Student: Which surface does this minibinder cover on its target, a Nevskiaceae protein containing a putative pyridoxamine 5'-phosphate oxidase domain?

Target: MPDSSSVLIDADTARFLLSGLSIGVAARDAAGRPSIARACGLRLPPDRSSLRVLVVRDQALDLLADVEALGMAAAVFSEVSSHRTLQIKSTQTRVEPADGDDLAALDAQVERFAATLDAIGHAPEFTAALLGQRGQAIAAIVMRPEQVYSQTPGPGAGARLKG

Starting binder: MRFDLEFEISRVPDFDLTDYVLYLVVARDGDNHFPFIVAAPDDADEDEIEEKAREYFRRLLRR

The predicted pose of the binder on its target:
């Protein structure tokens, strides 16, 4: 089989994902109850075979436990200015501690996300509230993408794009 | 941020939950807008989903 897993996140999609988006992650427990947390960072390896979605551990305890138990997650990435939104799903998801490359990617995401909020006029207090996770323990939710959906609000929301 | 929040709500499909649904919510305060996700019971109406979104902002801004 050709390695279509690297094709799921093509170069244009990777550029979008790394452009300073609002990121949310959801998982569920065995009873089907949801857990959700914001992500503060994102790293992709050069071959784009996985996503490392970075969360503040103490703000994501239920989510991390659910991922560790069932290995599934959905990540939702939204551009603040346009509301263009992608959902990426995986049933091959695990939790790792963040490494130094993850922390560098987090700093880059913080800078880009803050710039996108400032560009559309969000008050500095709002931006600071969203970004007040510096200095806290960070976990990586490592997802192997299996499906990509458009979730941009409006007609066509929920359309499967790949996988 | 202004206090007159409006919400645009879209269901996030194909996530295997029991009795719950994920929603993409875009909160708007004039030109300032912000997308995020919430979960709500599957029988929640729009007002209930909006209250989840307002709770998100109250918690975020109090932190």
């Amino acid at each position: 089989m050709p390695d279509s897993s690297s094709v799921l996140i093509d170069a244009d999609t990777a550029r979008f994902l790394l452009s300073g988006l609002s990121i949310g992650v959801a998982a569920r427990d065995a009873a089907g109850r949801p857990s959700i947390a914001r992500a503060c960072g994102l790293r992709l390896p050069p071959d784009r075979s996985s996503l490392r979605v970075l969360v503040v551990r103490d703000q994501a305890l239920d989510l991390l436990a659910d991922v560790e138990a069932l290995g599934m997650a959905a990540a939702v990435f939204s551009e603040v200015s346009s509301h263009r939104t992608l959902q990426i799903k995986s049933t091959q998801t695990r939790v790792e501690p963040a490494d130094g490359d993850d922390l560098a990617a987090l700093d880059a995401q913080v800078e880009r996300f803050a710039a996108t909020l400032d560009a559309i006029g969000h008050a500095p207090e709002f931006t600071a509230a969203l970004l007040g996770q510096r200095g806290q323990a960070i976990a990586a939710i490592v997802m192997r993408p299996e499906q990509v959906y458009s979730q941009t609000p409006g007609p066509g929301a929920g359309a499967r794009l790949k996988g | 941020m202004r206090f007159d929040l409006e919400f645009e709500i879209s269901r996030v499909p194909d996530f295997d939950l029991t009795d719950y649904v994920l929603y993409l919510v875009v909160a708007r305060d004039g030109d300032n807008h912000f997308p995020f996700i919430v979960a709500a019971p599957d029988d929640a109406d729009e007002d209930e989903i909006e209250e989840k979104a307002r709770e998100y902002f109250r918690r975020l801004l109090r932190r």

Tutor: It lies across the target's strands, reaching the neighbouring loops and helices. Every structure and binding change here is computed, and none is measured.

Student: How would you classify the binder substitutions F34R and I37M?

Tutor: As affinity-reducing, by prediction. Binder F34 sits against target F113, L117, F126 and L130, and arginine trades that hydrophobic packing for a hydrogen bond to target H122. Methionine keeps the contacts of I37 and adds more, so the lost ring is the likelier cause. The starting binder remains the current lead.

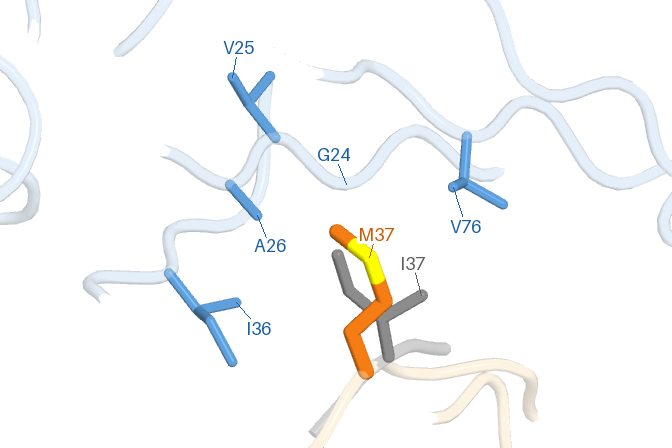
I37M beside target G24, V25, A26, I36 and V76, with the old side chain gray, the new one orange and target residues blue. Only one of the repeated predictions is pictured each time, with dashes for its possible hydrogen bonds; only those that persist from model to model count as bonds in the text.

Student: Any binding penalty from V26T with R63K?

Tutor: Yes, a predicted penalty, so both are dropped. Threonine still meets target H83 but makes that strand position more polar. At the binder's tip, lysine touches target Q59 and loses arginine's hydrogen bond to the target A129 backbone. Either could matter.

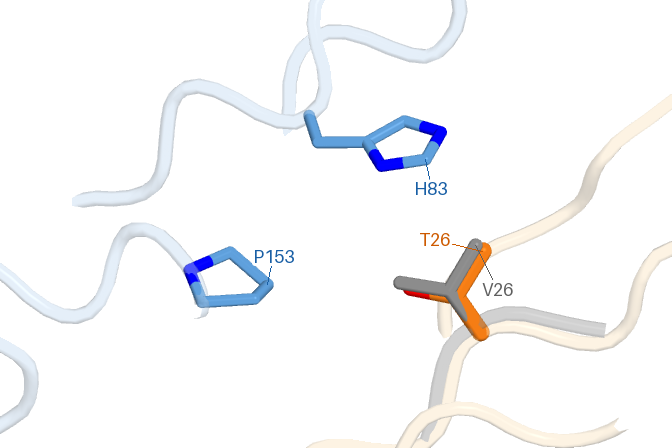
V26T with target H83 and P153.

Student: Which direction does binding move with R28Y and L60R?

Tutor: It stays about flat in the prediction, and neither is kept. Tyrosine preserves the hydrogen bond to target H83 and adds packing. On the binder's helix, R60 gains hydrogen bonds to target Q59 and L130, but repulsion from nearby target R38 may offset them.

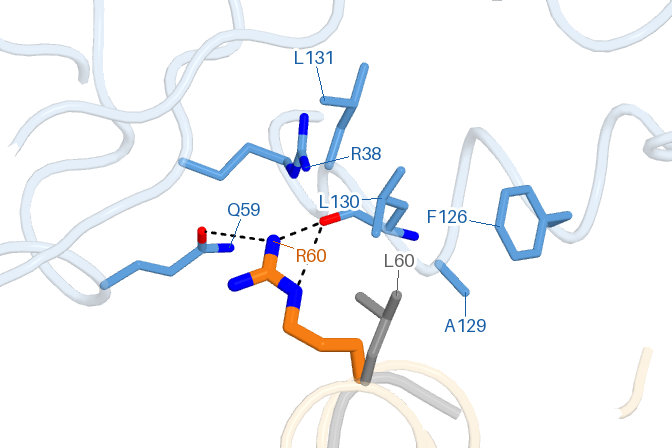
L60R among target R38, Q59, F126, A129, L130 and L131.

Student: Would you expect V26I with N32R to destabilise the complex?

Tutor: No, it is predicted to be stabilised, and this design becomes the current lead. Isoleucine offers target H83 a larger nonpolar surface, while arginine extends its strand's contact from target H122 to G121. Added packing may outweigh two hydrogen bonds lost elsewhere, though neither substitution can be credited alone.

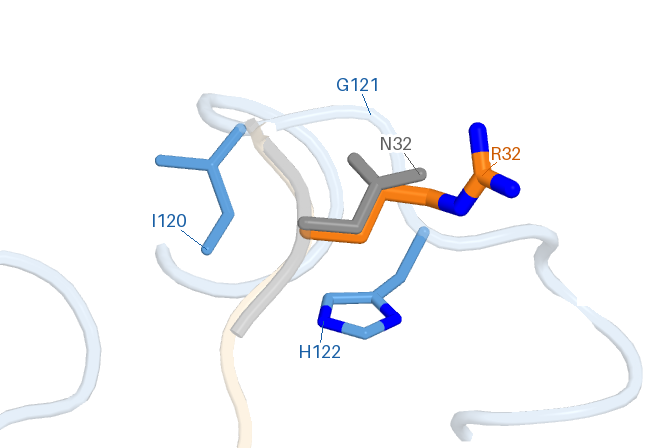
N32R beside target I120, G121 and H122.

Student: How would you class T18Q with L60V?

Tutor: Neutral in predicted affinity, so the current lead stands. In the binder's loop, glutamine loses threonine's hydrogen bond to target A31 but keeps the backbone pairing with target G32. The smaller valine still reaches target L130.

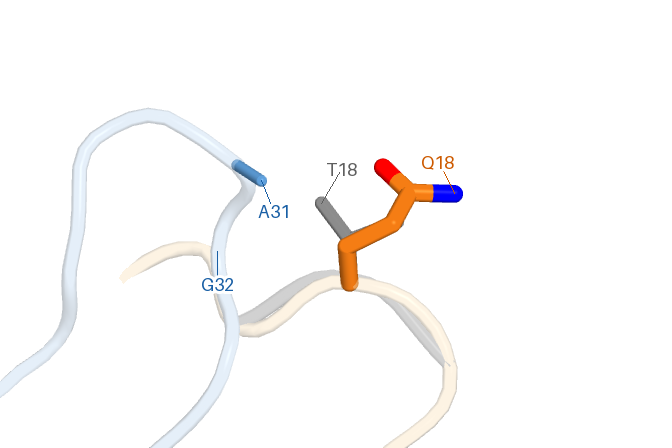
T18Q beside target A31 and G32.

Student: Is there a penalty for P13K and R32A?

Tutor: None is predicted, and no bonus, so neither is adopted. The backbone at loop position 13 switches its hydrogen bonding from target K89 to Q87 and Q151. Alanine gives up target G121, while the two bonds lost earlier return, perhaps compensating.

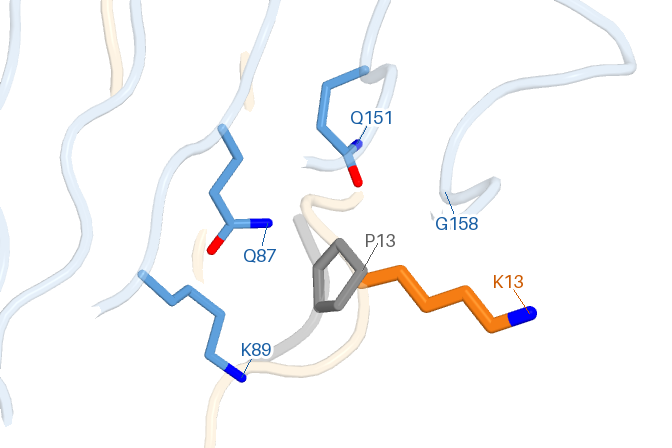
P13K with target Q87, K89, Q151 and G158.

Student: Which way do I37T and L60N move binding?

Tutor: Downward, as modelled, and both are discarded. Binder I37 lies on a strand against target G24, I36 and V76; the smaller, polar threonine loses G24. Asparagine only grazes target L130, where leucine made steady contact. Both changes plausibly weaken hydrophobic packing.

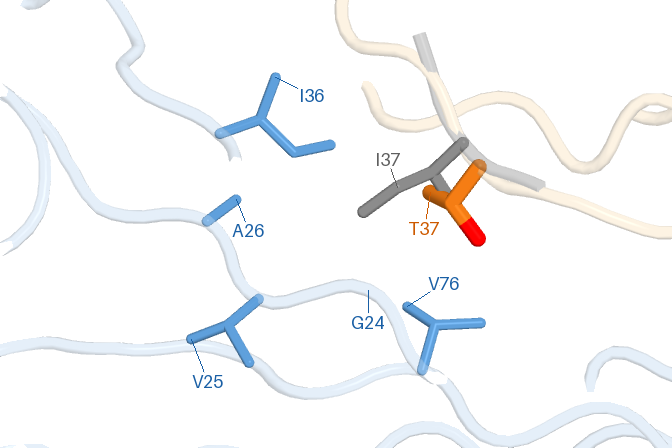
I37T against target G24, V25, A26, I36 and V76.

Student: Would R11E with I37P destabilise the complex?

Tutor: Yes, the predicted loss is large, so the current lead stays. Binder position 11 hardly reaches target Q151 with either charge. Proline loses target I36 and V76, and lacks the backbone NH used in strand pairing, making it the stronger suspect.

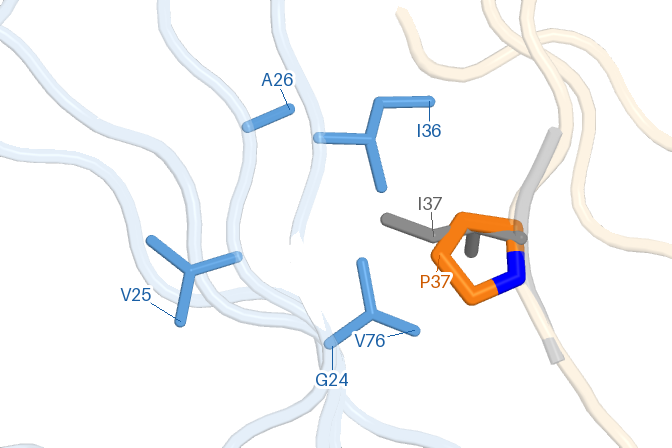
I37P against target G24, V25, A26, I36 and V76.

Student: Where would you place D14N with D16E?

Tutor: It is predicted to enhance affinity and becomes the current lead. Asparagine keeps the backbone bond to target K89, packs against target Y149 and gains a hydrogen bond to the target G158 backbone. Its amide can donate such a bond, unlike charged aspartate, which may explain the gain. Glutamate retains the backbone bond to target R28, and its share is unresolved.

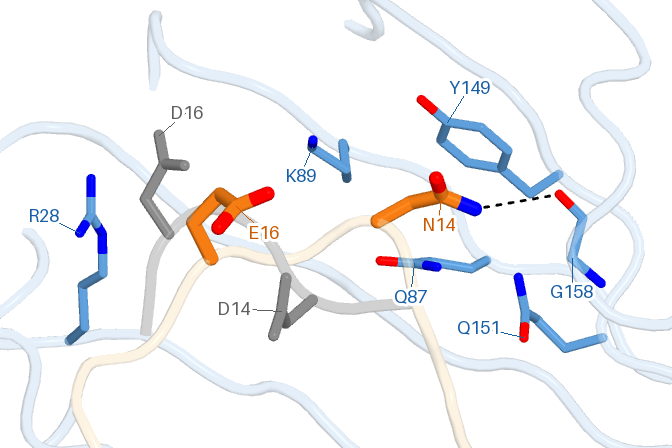
D14N and D16E with target R28, Q87, K89, Y149, Q151 and G158, the old binder laid onto the new pose.

Student: Do N14G and R32A carry a penalty?

Tutor: Yes, a large predicted one, and neither is kept. Glycine retains only the backbone bond to target K89, losing Y149 and G158, and may loosen the loop. Alanine again loses target G121, but it was tolerated alongside P13K, which points toward N14G.

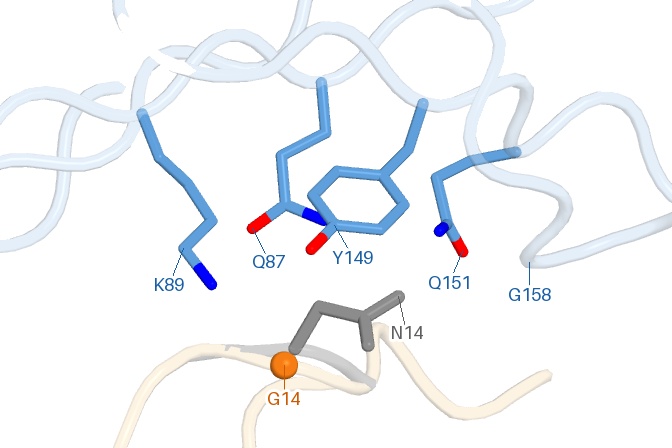
N14G with target Q87, K89, Y149, Q151 and G158.

Student: Where does binding go with Y20H and R62K?

Tutor: Essentially nowhere, by prediction, so the current lead holds. Histidine, like tyrosine, lays a ring against target P34. Binder position 62, on the helix, has no lasting target contact either way.

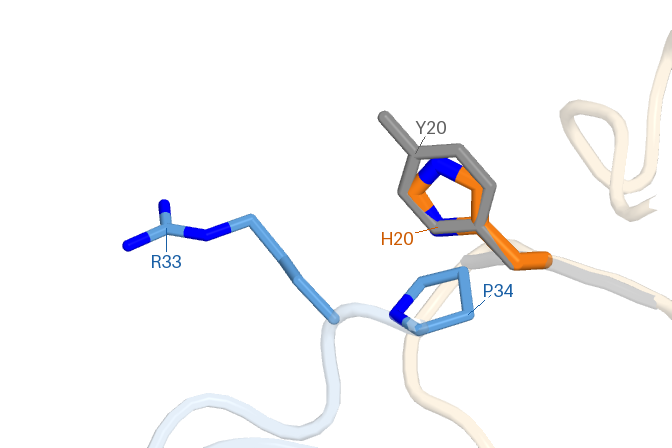
Y20H beside target R33 and P34.

Student: Should L60D with L61F destabilise the complex?

Tutor: No, predicted stability stays about the same, and both are set aside. Aspartate loses target L130 but stays against target R38, whose charge could suit it. Phenylalanine keeps target F126 and adds A129, possibly making up the lost packing.

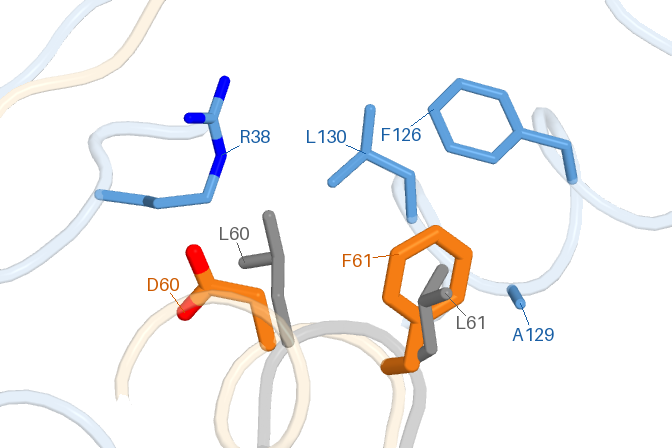
L60D and L61F with target R38, F126, A129 and L130.

Student: How do you classify H33G with I37V?

Tutor: As reducing predicted affinity, so neither carries forward. Glycine keeps the backbone bond to target H122 but removes histidine's hydrogen bond and packing with target H83. Valine retains all three of isoleucine's partners, so the missing histidine seems the likelier cause.

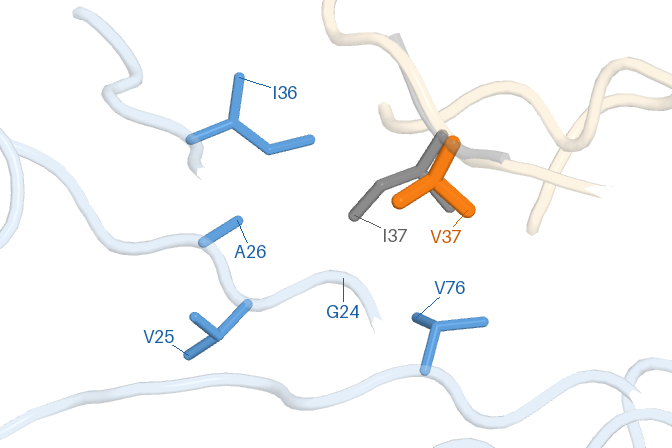
I37V against target G24, V25, A26, I36 and V76.

Student: Any cost to T18P with F34L?

Tutor: No predicted cost or benefit, leaving the current lead unchanged. Proline loses the hydrogen bonds to target A31 and G32. Leucine keeps target F126 and L130 but no longer reaches F113 or L117. Small gains elsewhere may compensate.

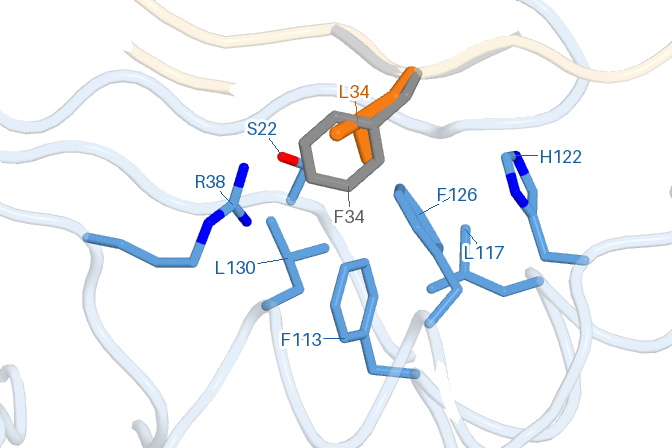
F34L among target S22, R38, F113, L117, H122, F126 and L130.

Student: Which direction for F3E with L60I?

Tutor: Computed binding stays level, and neither is retained. Binder position 3 makes no steady target contact before or after. Isoleucine leaves target R38 but preserves the nonpolar contact with L130.

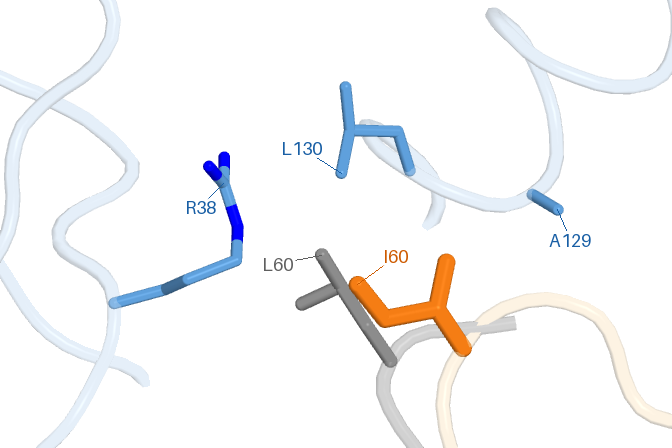
L60I beside target R38, A129 and L130.

Student: Would you expect E16D and L24N to destabilise the complex?

Tutor: Yes, they are predicted to, so both are dropped. Aspartate keeps the backbone bond to target R28. Binder L24 packs from its strand onto target T85 and P153, which polar asparagine merely brushes. That is the clearer loss, though reversing D16E may contribute.

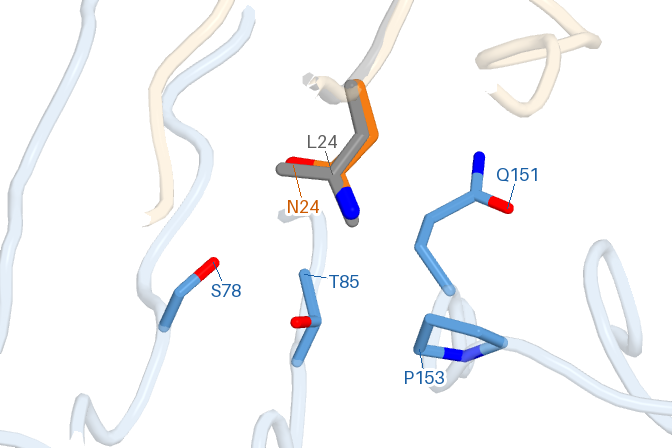
L24N with target S78, T85, Q151 and P153.

Student: What class does F34L with L60I fall into?

Tutor: Affinity-enhancing, as predicted, making it the current lead. Leucine again keeps target F126 and L130, while isoleucine trades target R38 for A129 and holds L130. Binder Y56 now also meets target L130, and binder R63 bonds to the target A129 backbone. Each substitution appeared earlier in a neutral design, so together they may seat the binder's helix better.

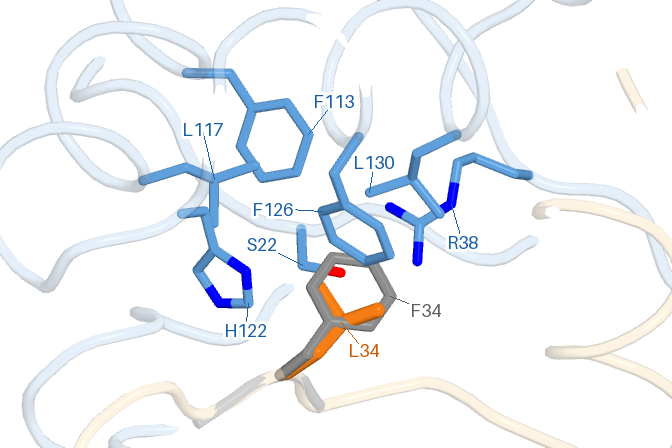
F34L among target S22, R38, F113, L117, H122, F126 and L130.

Student: Is binding penalised by R11E with T18V?

Tutor: The prediction shows neither penalty nor bonus, so neither is kept. Position 11 remains marginal to target Q151. Valine replaces threonine's hydrogen bond to target A31 with packing and preserves the backbone pairing with G32. Tolerance of R11E here further implicates I37P in the earlier loss.

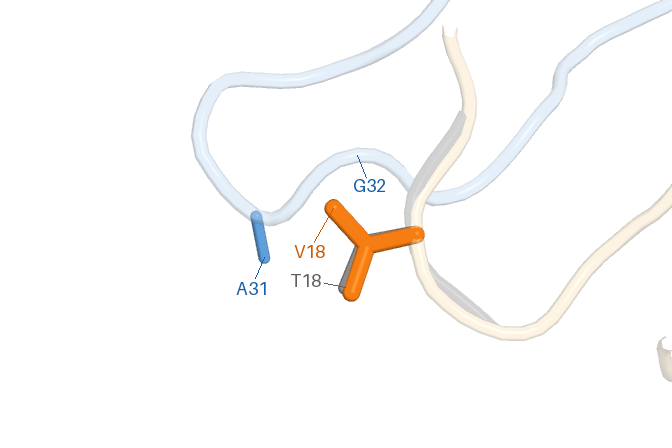
T18V beside target A31 and G32.

Student: Which design is best overall?

Tutor: The one carrying D14N, D16E, V26I, N32R, F34L and L60I. It has a confidently modelled interface and is predicted to bind far better than the start.

Final binder: MRFDLEFEISRVPNFELTDYVLYLVIARDGDRHLPFIVAAPDDADEDEIEEKAREYFRRILRR

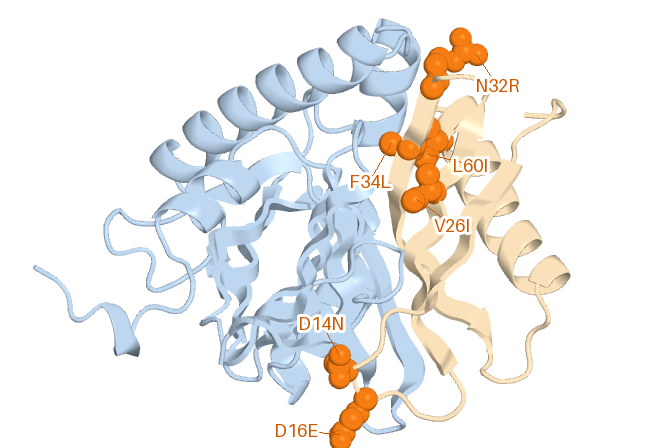
The whole final complex, with the target pale blue, the binder pale orange and side chains that differ from the start as orange spheres.

Student: What does this target want from a binder?

Tutor: Substitutions came in pairs, so individual roles are inferred. The predictions favor nonpolar strand residues: isoleucine at binder 37 against target G24, I36 and V76, leucine at 24 against target T85 and P153, and isoleucine at 26 beside target H83. Around target F126 and L130, they favor leucine at binder 34 together with isoleucine at 60, although 60 alone is fairly tolerant.

For polar contacts, they favor asparagine at binder 14 toward target Y149 and G158, and histidine at 33 toward target H83. E16 and R32 arrive in improved designs, with less certain roles. Binder F15, L17, L22 and P35 also pack into the interface but are never varied, while positions 3, 11, 18, 20 and 62 appear forgiving.

The predictions argue most strongly against proline at 37 and glycine at 14. They also discourage glycine at 33, arginine at 34, and small polar side chains at 24, 26 or 37.